The starting design was a 75-residue minibinder that lay with its second and third helices against a largely helical surface of the bacterial ribonuclease VapC. All structures and binding outcomes described here were computed, not measured.

Target sequence: MAVLIDTSILIAYERGQLDIATHVVGREAEGFSLSVISASELLHGVQRAADAAIQARRLAFVEAILARFPVLEIDLEVTRTHAILWSNLAQRGEMIGVHDSWIAATCIAHGLTLVTANIREFDRVPGLQLENWSRP

Starting binder sequence: MKKKKLKKKKKRKKLLKKIDKVAKKFEKLIESGDPSAEEVSKFQKAFLKIAREADDDPEVAALAFENSFEFLFGR

In silico complex, binder last:
């Protein structure tokens, strides 16, 4: 089963706040990927670093991620999926953040499970499979 | 100036040796069987510690992170 890893998980891992080995061992044959939205968030995080030492370490981390994982783009199929998803959430008064809606649409369009620490937000999205790795 | 550059060169060499040593130990663990999550976690923490120690050398930090991801998620 292929998964898409959210920015929140990767940041927590880099900070030593999350031990992801318990969730990944034995699953090495599964495909792991990122949304282009998550790649953008990580790269913006490098630019916003408080000082040069933090920036350099954050860049090293982000470049290692981008070298290791495929980055899924927003194509027309994801766009069609997003239009349906966004309209459904709007009609129900259950809107989520714009970036999160594109991440969700990417997962749904590609049949991927989303790995995130932000279960509350994504639970609103029908048809989205979730895993929460923020637990020990 | 020359002294400072030599110190950084020695630190880089030491950290690269640490990365290689940790990676080789991890490879042997994988070859001997299916490592537990606890065993994998110890090696991941070792790579993260090296990456933090190399905060003045982003190339070394990057290599430590790359090794961590390669062993954690596979090639």

Binder helix 2 ran along target Tyr13 and the stretch from Asp19 to Val25. Helix 3 crossed target Ala56, Ala60 and Ala64 and set its Phe65, Phe69, Leu72 and Phe73 against mostly nonpolar side chains. Each step changed the reference, meaning the best design up to that point.

Step 1 introduced S68E+R75Y. Binder Ser68 had hydrogen-bonded to target Tyr13, while Arg75 had no steady partner. The variant was predicted to be a far worse binder than the reference and could not be placed reliably on the target. A longer, charged side chain may have fitted poorly beside Tyr13, but there were no dependable contacts to test this.

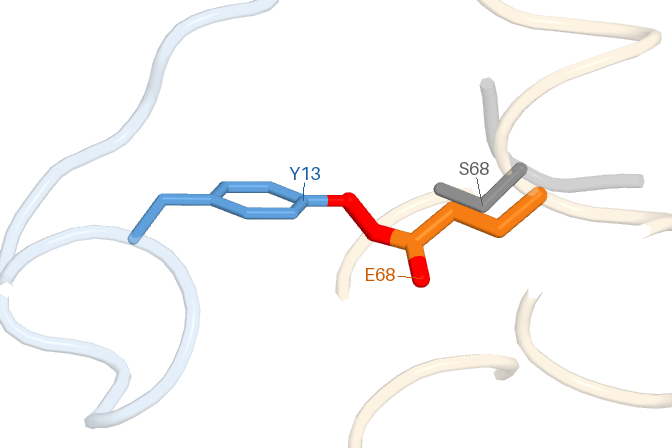
S68E is shown near target Tyr13, with the old side chain in gray, the new one in orange and target residues in blue. Dashes in these pictures mark polar contacts in a single prediction; some don't hold up in repeat predictions, and the text doesn't count them.

Step 2 made F69L+L72K. Binder Phe69 had sat among target Tyr13, Phe61, Ala64, Ile65, Arg68 and Phe69, and binder Leu72 against target Ile20, Ala21 and Val24. The pair left predicted binding essentially where it was. Leu69 kept target Tyr13, Ile65 and Arg68, whereas Lys72 only grazed Glu28 and Arg68. Binder Phe73 lost its backbone hydrogen bond with target Arg68, but Leu69 formed one and binder Phe71 reached target Val24, which may have compensated. Neither change was kept.

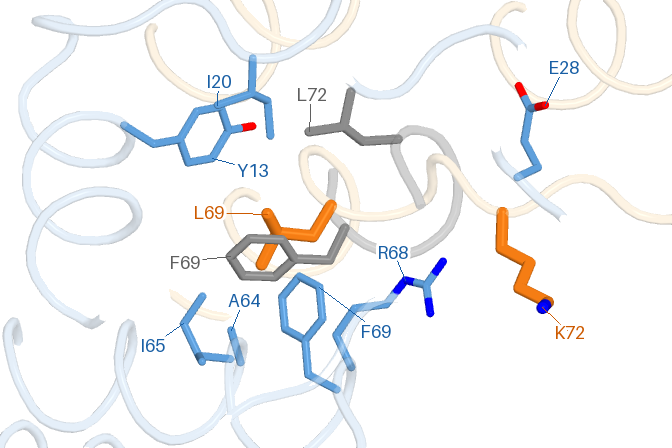
F69L+L72K is shown with target Tyr13, Ile20, Glu28, Ala64, Ile65, Arg68 and Phe69.

Step 3 tested S36T+A62L. Binder Ser36, in a loop, had brushed target Val25, and Ala62 in helix 3 had rested on target Ala60. In this variant the modelled association was stronger, and it became the reference. Thr36 remained marginal, while Leu62 extended across target Ala60, Glu63 and Ala64. Alanines leave a shallow nonpolar surface that a larger neighbour can cover, so leucine was the likelier contributor, although it was not tested alone.

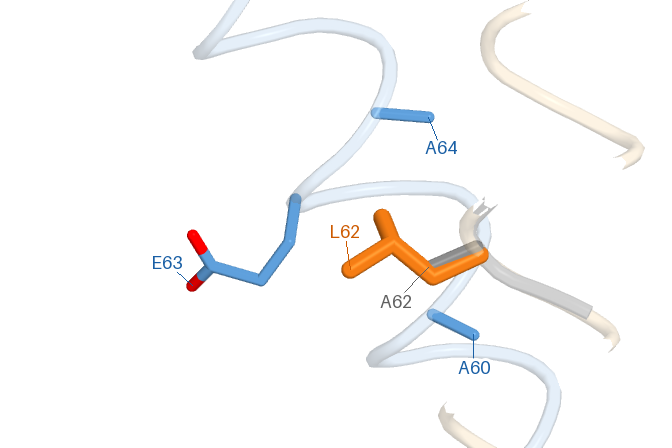
A62L is shown with target Ala60, Glu63 and Ala64.

Step 4 combined P58M+F69Q. Binder Pro58 had touched target Ala56, and binder Phe69 had lain against target Tyr13, Phe61, Ile65 and Phe69. Carrying both changes, the binder was impaired in predicted binding. Met58 reached target Leu59 and Ala60, but Gln69 met only Ala64 and Ile65. Placing a polar amide in a hydrophobic site, with loss of the aromatic contacts, probably accounted for the decline.

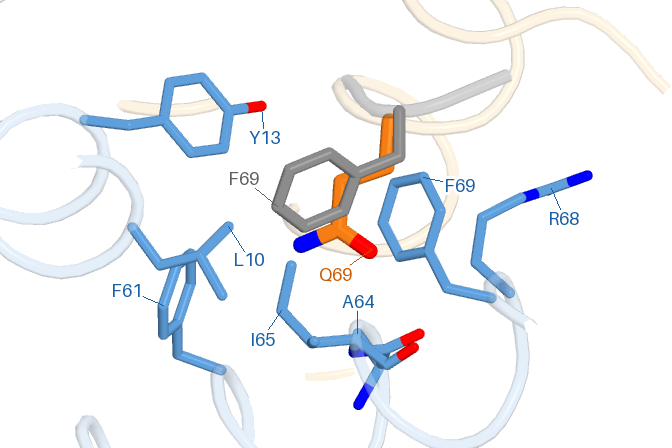
F69Q is shown with target Leu10, Tyr13, Phe61, Ala64, Ile65, Arg68 and Phe69.

Step 5 introduced A37V+D55Q. Binder Ala37 had contacted target Thr22 and Val25, and Asp55 was by then only loosely associated with target Ala53 and Arg57. The variant was computed to bind about as well as the reference, which was retained. Val37 added target Ala21 and Gln55 stayed peripheral, suggesting that this edge of the site accepted extra bulk without much reward.

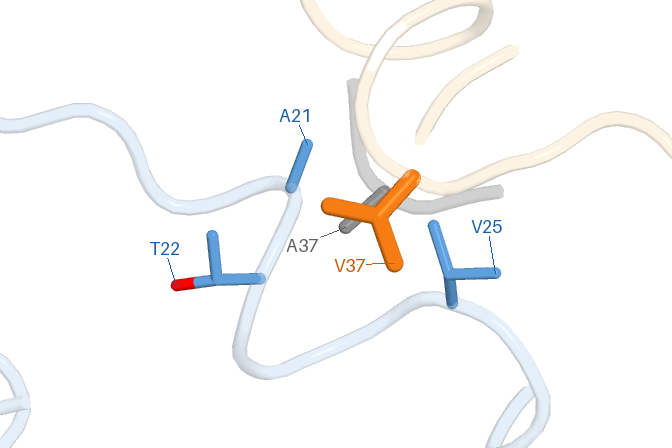
A37V is shown with target Ala21, Thr22 and Val25.

Step 6 made L62I+E70T. Binder Leu62 had covered target Ala60, Glu63 and Ala64, and binder Glu70 had formed a salt bridge with target Arg68. These changes pushed predicted binding down. Ile62 held only target Ala60, and Thr70 had no steady contact. Isoleucine branches closer to the backbone than leucine and may have spread less well over this surface, though the lost salt bridge could also have mattered.

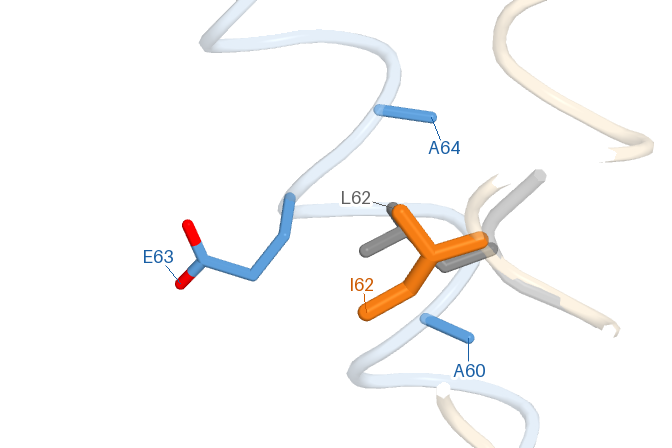
L62I is shown with target Ala60, Glu63 and Ala64.

Step 7 tested V40Y+Q44I in helix 2. Binder Val40 had rested on target Ala21 and Val25, and Gln44 had lightly touched target Tyr13, Ile20 and Ala21. The modelled interaction was weaker than in the reference. Tyr40 kept Val25 but lost Ala21, while Ile44 lay against Tyr13. The ring may have been too large for the space valine had occupied, but the two effects were not separated.

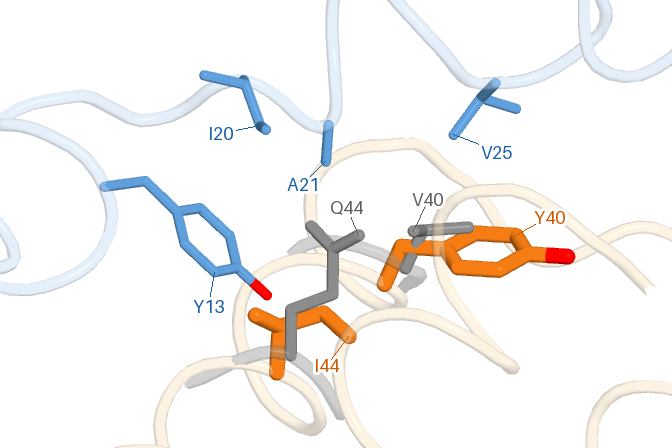
V40Y+Q44I is shown with target Tyr13, Ile20, Ala21 and Val25.

Step 8 combined L48K+R52D. Binder Leu48 had leaned on target Tyr13, and binder Arg52 had skirted target Glu14 and Arg57. With this pair, predicted binding improved, and the variant became the reference. Asp52 formed a salt bridge with Arg57. Lys48 lay along Glu14 and hydrogen-bonded to its backbone, although it also brought a positive charge close to Arg57. The charge reversal at position 52 plausibly turned a repulsion into an attraction, but lysine may have shared in the gain.

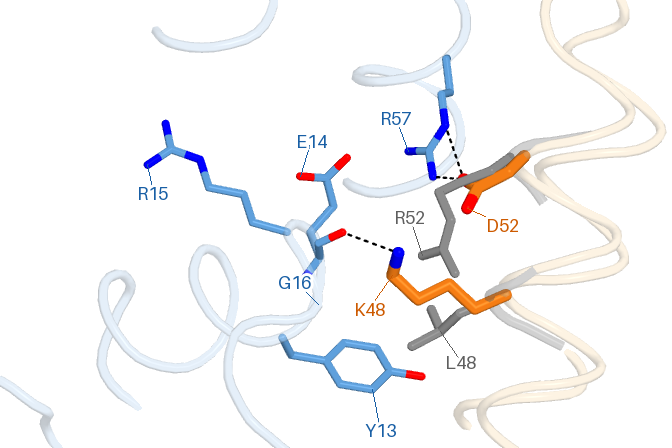
L48K+R52D is shown with target Tyr13, Glu14, Arg15, Gly16 and Arg57.

Step 9 introduced L62M+L72I. Binder Leu62 had spanned target Ala60, Glu63 and Ala64, and Leu72 had met target Ile20, Ala21 and Val24. The variant was predicted to be about as good a binder as the reference and was not kept. Met62 preserved leucine's contacts, consistent with a need for nonpolar reach. Ile72 retained only Val24, while binder Gln44 gained a hydrogen bond to the backbone of target Ala21.

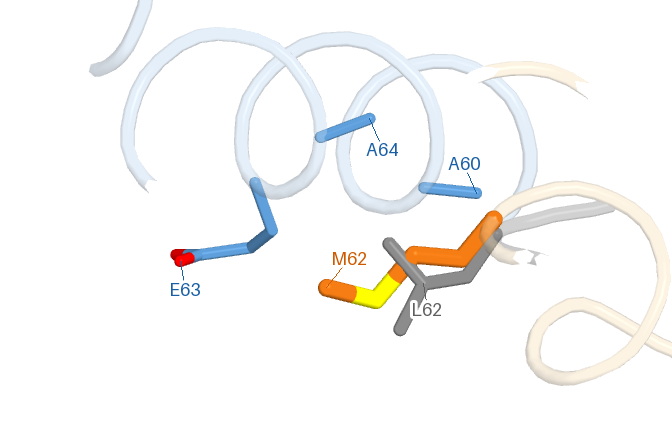
L62M is shown with target Ala60, Glu63 and Ala64.

Step 10 made V40F+E66V. Binder Val40 had contacted target Ala21 and Val25, and Glu66 had lain over target Ala64. Predicted binding fell sharply, and no trustworthy bound arrangement emerged. This was another unfavourable variant with an aromatic residue at position 40, hinting at limited room there. Valine's poor helix propensity at position 66 offered an alternative explanation.

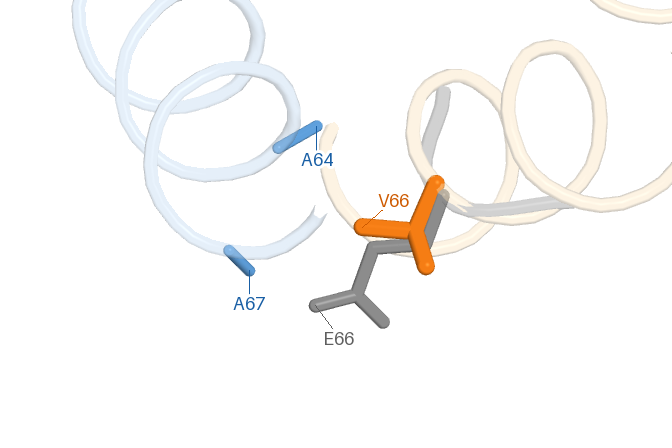
E66V is shown near target Ala64 and Ala67, with the variant laid onto the earlier design's pose.

Step 11 tested S41G+F73W. Binder Ser41 had hydrogen-bonded to target Asp19. Binder Phe73 had nestled among target Ile5, Ile20, Val24, Phe32 and Phe69, with a backbone hydrogen bond to Arg68. The computed association was far weaker, and the binder's position was uncertain. Glycine removed the hydroxyl and may have loosened helix 2, while tryptophan may have overfilled the hydrophobic pocket. Either could have been responsible.

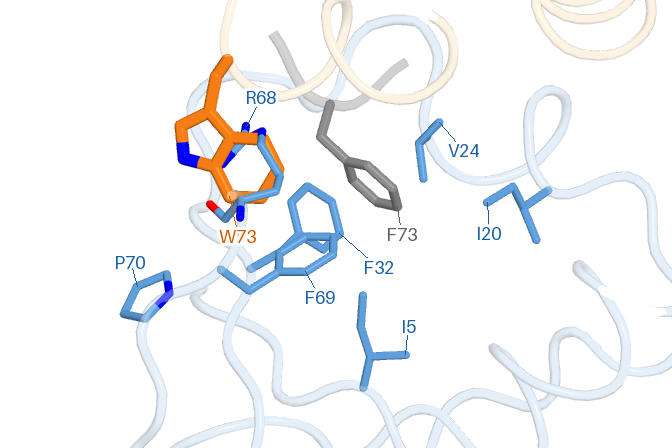
F73W is shown near target Ile5, Ile20, Val24, Phe32, Arg68 and Phe69, with the variant laid onto the earlier design's pose.

Step 12 combined K48R+F65Y. Binder Lys48 had engaged target Glu14 near Arg57, and Phe65 had lain against target Arg57, Ala60 and Phe61. Carrying these changes, the binder was essentially unchanged in predicted binding, so the reference stood. Arg48 shifted to target Gly16, and Tyr65 kept Ala60 and Phe61. The result suggested that the lysine's backbone hydrogen bond was dispensable and that position 65 could accommodate a hydroxyl.

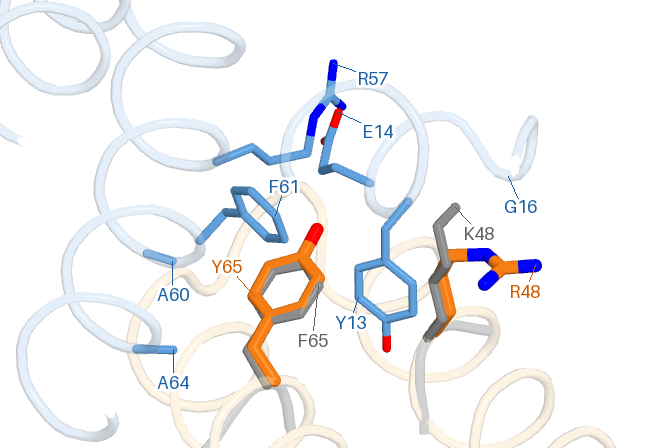
K48R+F65Y is shown with target Tyr13, Glu14, Gly16, Arg57, Ala60, Phe61 and Ala64.

Step 13 introduced F69V+G74T. Binder Phe69 had contacted target Tyr13, Phe61, Ala64, Ile65 and Arg68, and Gly74 had made a backbone hydrogen bond with that arginine. The variant was predicted to bind worse than the reference. Val69 reached only Tyr13 and Arg68, and Thr74 merely brushed target Glu28. Binder Gly74's hydrogen bond was gone, as was that of Phe73, although binder Lys48 and Ser68 made new bonds with target Tyr13. Valine was probably too short for the site, and threonine may have disturbed the terminal backbone.

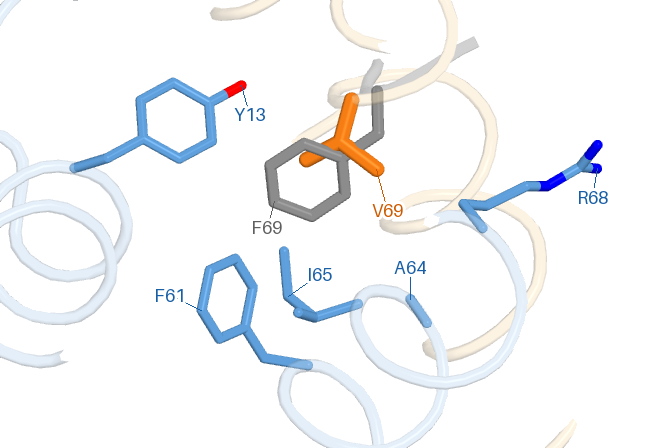
F69V is shown with target Tyr13, Phe61, Ala64, Ile65 and Arg68.

Step 14 made K48M+P58M. Binder Lys48 had bonded to the backbone of target Glu14 while lying close to Arg57, and Pro58 had touched target Ala56. The pair raised predicted binding and was carried forward. Met48 settled against target Tyr13 and Glu14 without the like-charge conflict. Met58 reached target Leu59 and Ala60, and binder Asp56 met target Ala53. Both methionines plausibly helped by covering nonpolar surface. P58M had made the same contacts in step 4, which pointed further to F69Q as the liability there.

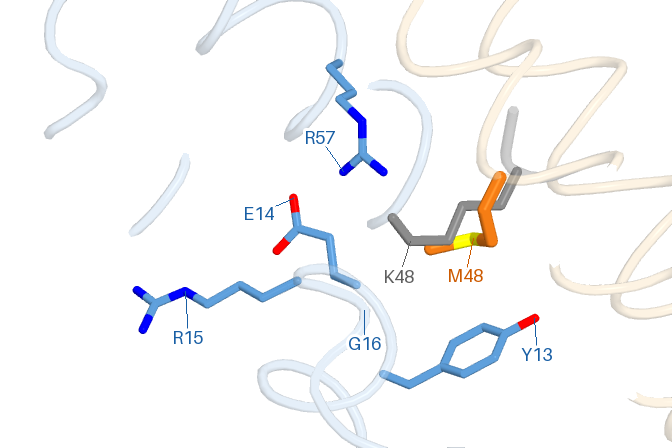
K48M is shown with target Tyr13, Glu14, Arg15, Gly16 and Arg57.

Step 15 tested D20E+M48H. Binder Asp20, in helix 1, had no steady target contact, and Met48 had rested on target Tyr13 and Glu14. The modelled interaction was about as strong as in the reference, and the changes were not adopted. Glu20 remained uninvolved, while His48 lay against Tyr13 and hydrogen-bonded to it. That bond may have balanced the loss of contact with Glu14 and between binder Phe73 and target Ile5.

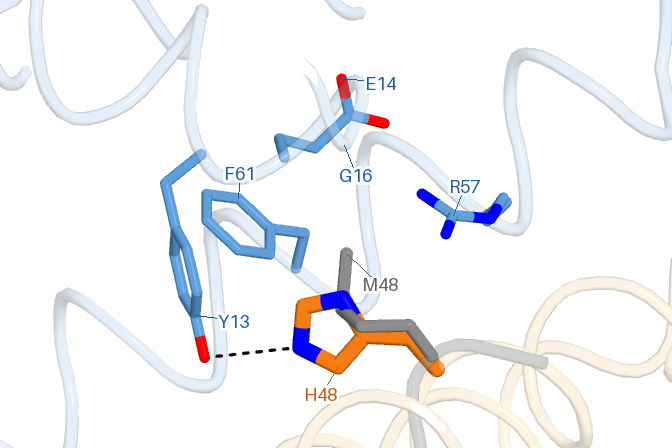
M48H is shown with target Tyr13, Glu14, Gly16, Arg57 and Phe61.

Step 16 combined F65W+S68Y. Binder Phe65 had contacted target Arg57, Ala60 and Phe61, and Ser68 had hydrogen-bonded to target Tyr13. With both changes, the binder was impaired in predicted binding. Trp65 met Tyr13 and Phe61 but left Arg57 and Ala60, and Tyr68 only grazed Tyr13. Binder Gln44 and Met48 also lost their hold on that tyrosine, suggesting that the larger rings crowded out its existing partners.

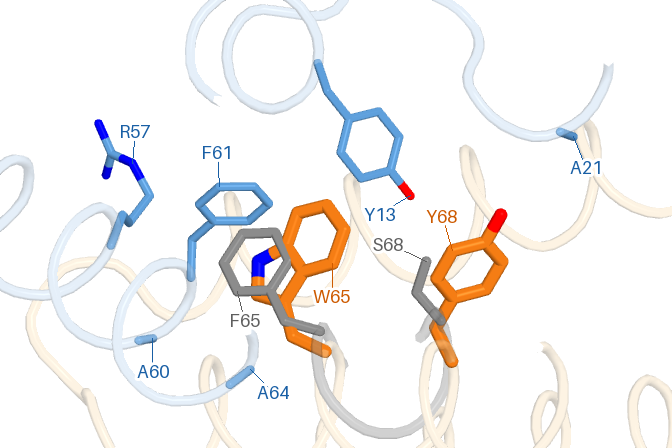
F65W+S68Y is shown with target Tyr13, Ala21, Arg57, Ala60, Phe61 and Ala64.

Step 17 introduced Q44T+M48H. Binder Gln44 had hydrogen-bonded to target Tyr13, and Met48 had contacted target Tyr13 and Glu14. The variant was predicted to be a better binder and replaced the reference. His48 lay against Tyr13, Thr44 touched it only lightly, and binder Ala37 gained target Ala21. Binder Ser68 lost its hydrogen bond to Tyr13, and Asp56 its contact with target Ala53, so the contacts did not explain the gain. Because M48H had been neutral alongside D20E, threonine or its pairing with histidine was the probable source.

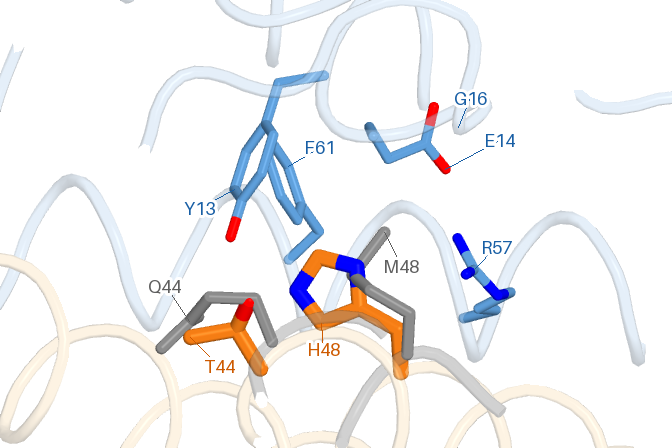
Q44T+M48H is shown with target Tyr13, Glu14, Gly16, Arg57 and Phe61.

Step 18 made L72F+G74Y. Binder Leu72 had touched target Tyr13, Ile20, Ala21 and Val24, and Gly74 had formed a backbone hydrogen bond with target Arg68. The changes drove predicted binding far down. Phe72 met target Ile20, Val24, Phe32 and Phe69, the pocket used by binder Phe73, and Tyr74 found no steady partner. Positions 73 and 74 both lost their backbone bonds with Arg68. The end of helix 3 had probably been displaced, at a cost that new contacts, including a salt bridge from binder Glu70 to Arg68, did not offset.

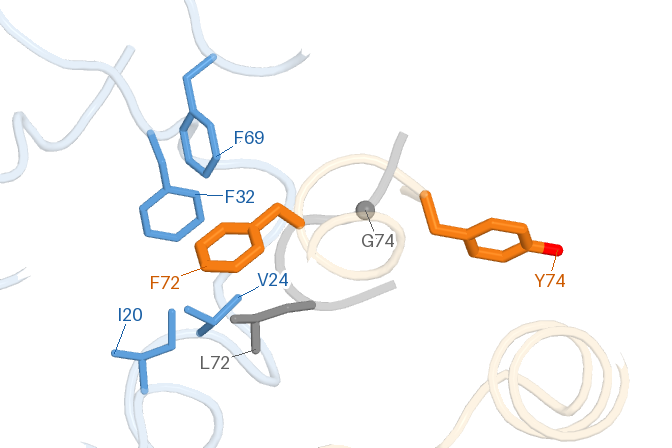
L72F+G74Y is shown with target Ile20, Val24, Phe32 and Phe69, with the old binder laid onto the new pose.

Step 19 tested L62D+F69Y. Binder Leu62 had covered target Ala60, Glu63 and Ala64, and binder Phe69 had contacted target Tyr13, Phe61, Ala64 and Ile65. The computed association was far weaker than in the reference. Tyr69 kept the same neighbours, but Asp62 held only Ala60, and binder Met58 and Glu66 lost target Glu63 and Ala64, respectively. A carboxylate on a nonpolar patch beside Glu63 was the likelier cause, although burying the tyrosine hydroxyl may have added to the cost.

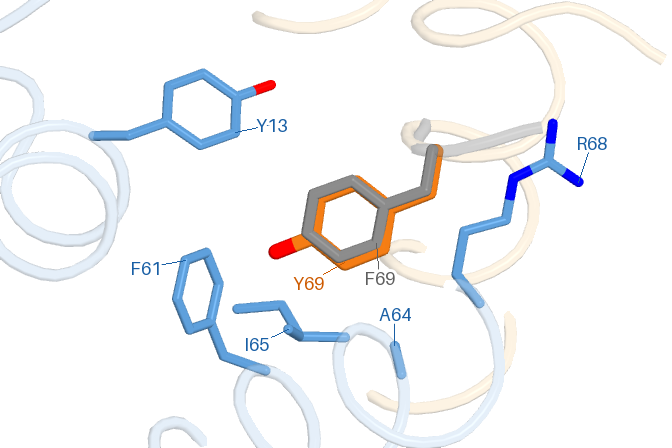
F69Y is shown with target Tyr13, Phe61, Ala64, Ile65 and Arg68.

The best design overall came from step 17 and differed from the start by S36T+Q44T+L48H+R52D+P58M+A62L. It was predicted to bind far better than the starting design, and its interface was modelled with confidence.

Final binder sequence: MKKKKLKKKKKRKKLLKKIDKVAKKFEKLIESGDPTAEEVSKFTKAFHKIADEADDDMEVALLAFENSFEFLFGR

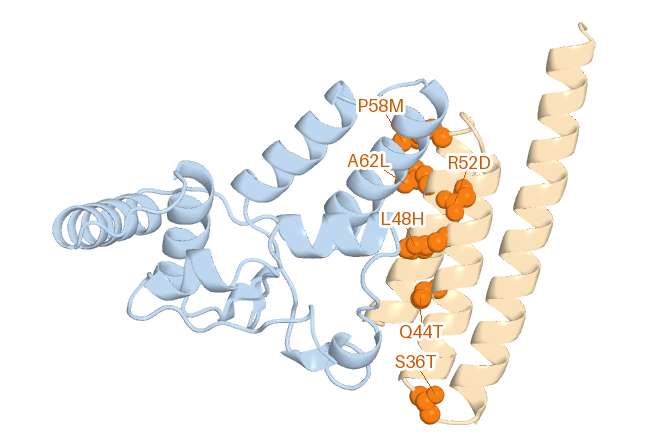
The whole final complex is shown with the target in pale blue, the binder in pale orange and the side chains that differ from the start as orange spheres.

Taken together, the predictions favoured a hydrophobic face on binder helix 3, although the paired changes left individual preferences as inferences. Binder Phe65 and Phe69 covered the region around target Phe61, and binder Phe73 filled the pocket formed by target Ile20, Val24, Phe32 and Phe69. Tyrosine was tolerated at binder position 65 and leucine at 69, while position 72 accepted leucine, isoleucine or lysine. Nonpolar side chains with reach, methionine at 58 and leucine or methionine at 62, suited the alanine-rich target surface from Ala56 to Ala64.

On helix 2, the favoured design placed aspartate at 52 opposite target Arg57, and threonine at 44 with histidine at 48 beside target Tyr13. It retained small residues at 37 and 40 near target Val25, Ser41 for target Asp19, and, after helix 3, Gly74 for a backbone bond with target Arg68. The predictions argued against aromatic rings at binder positions 40 and 72, tryptophan at 65 or 73, and larger residues at 68 or 74. They also disfavoured aspartate or isoleucine at 62, and glutamine, valine or possibly tyrosine at 69.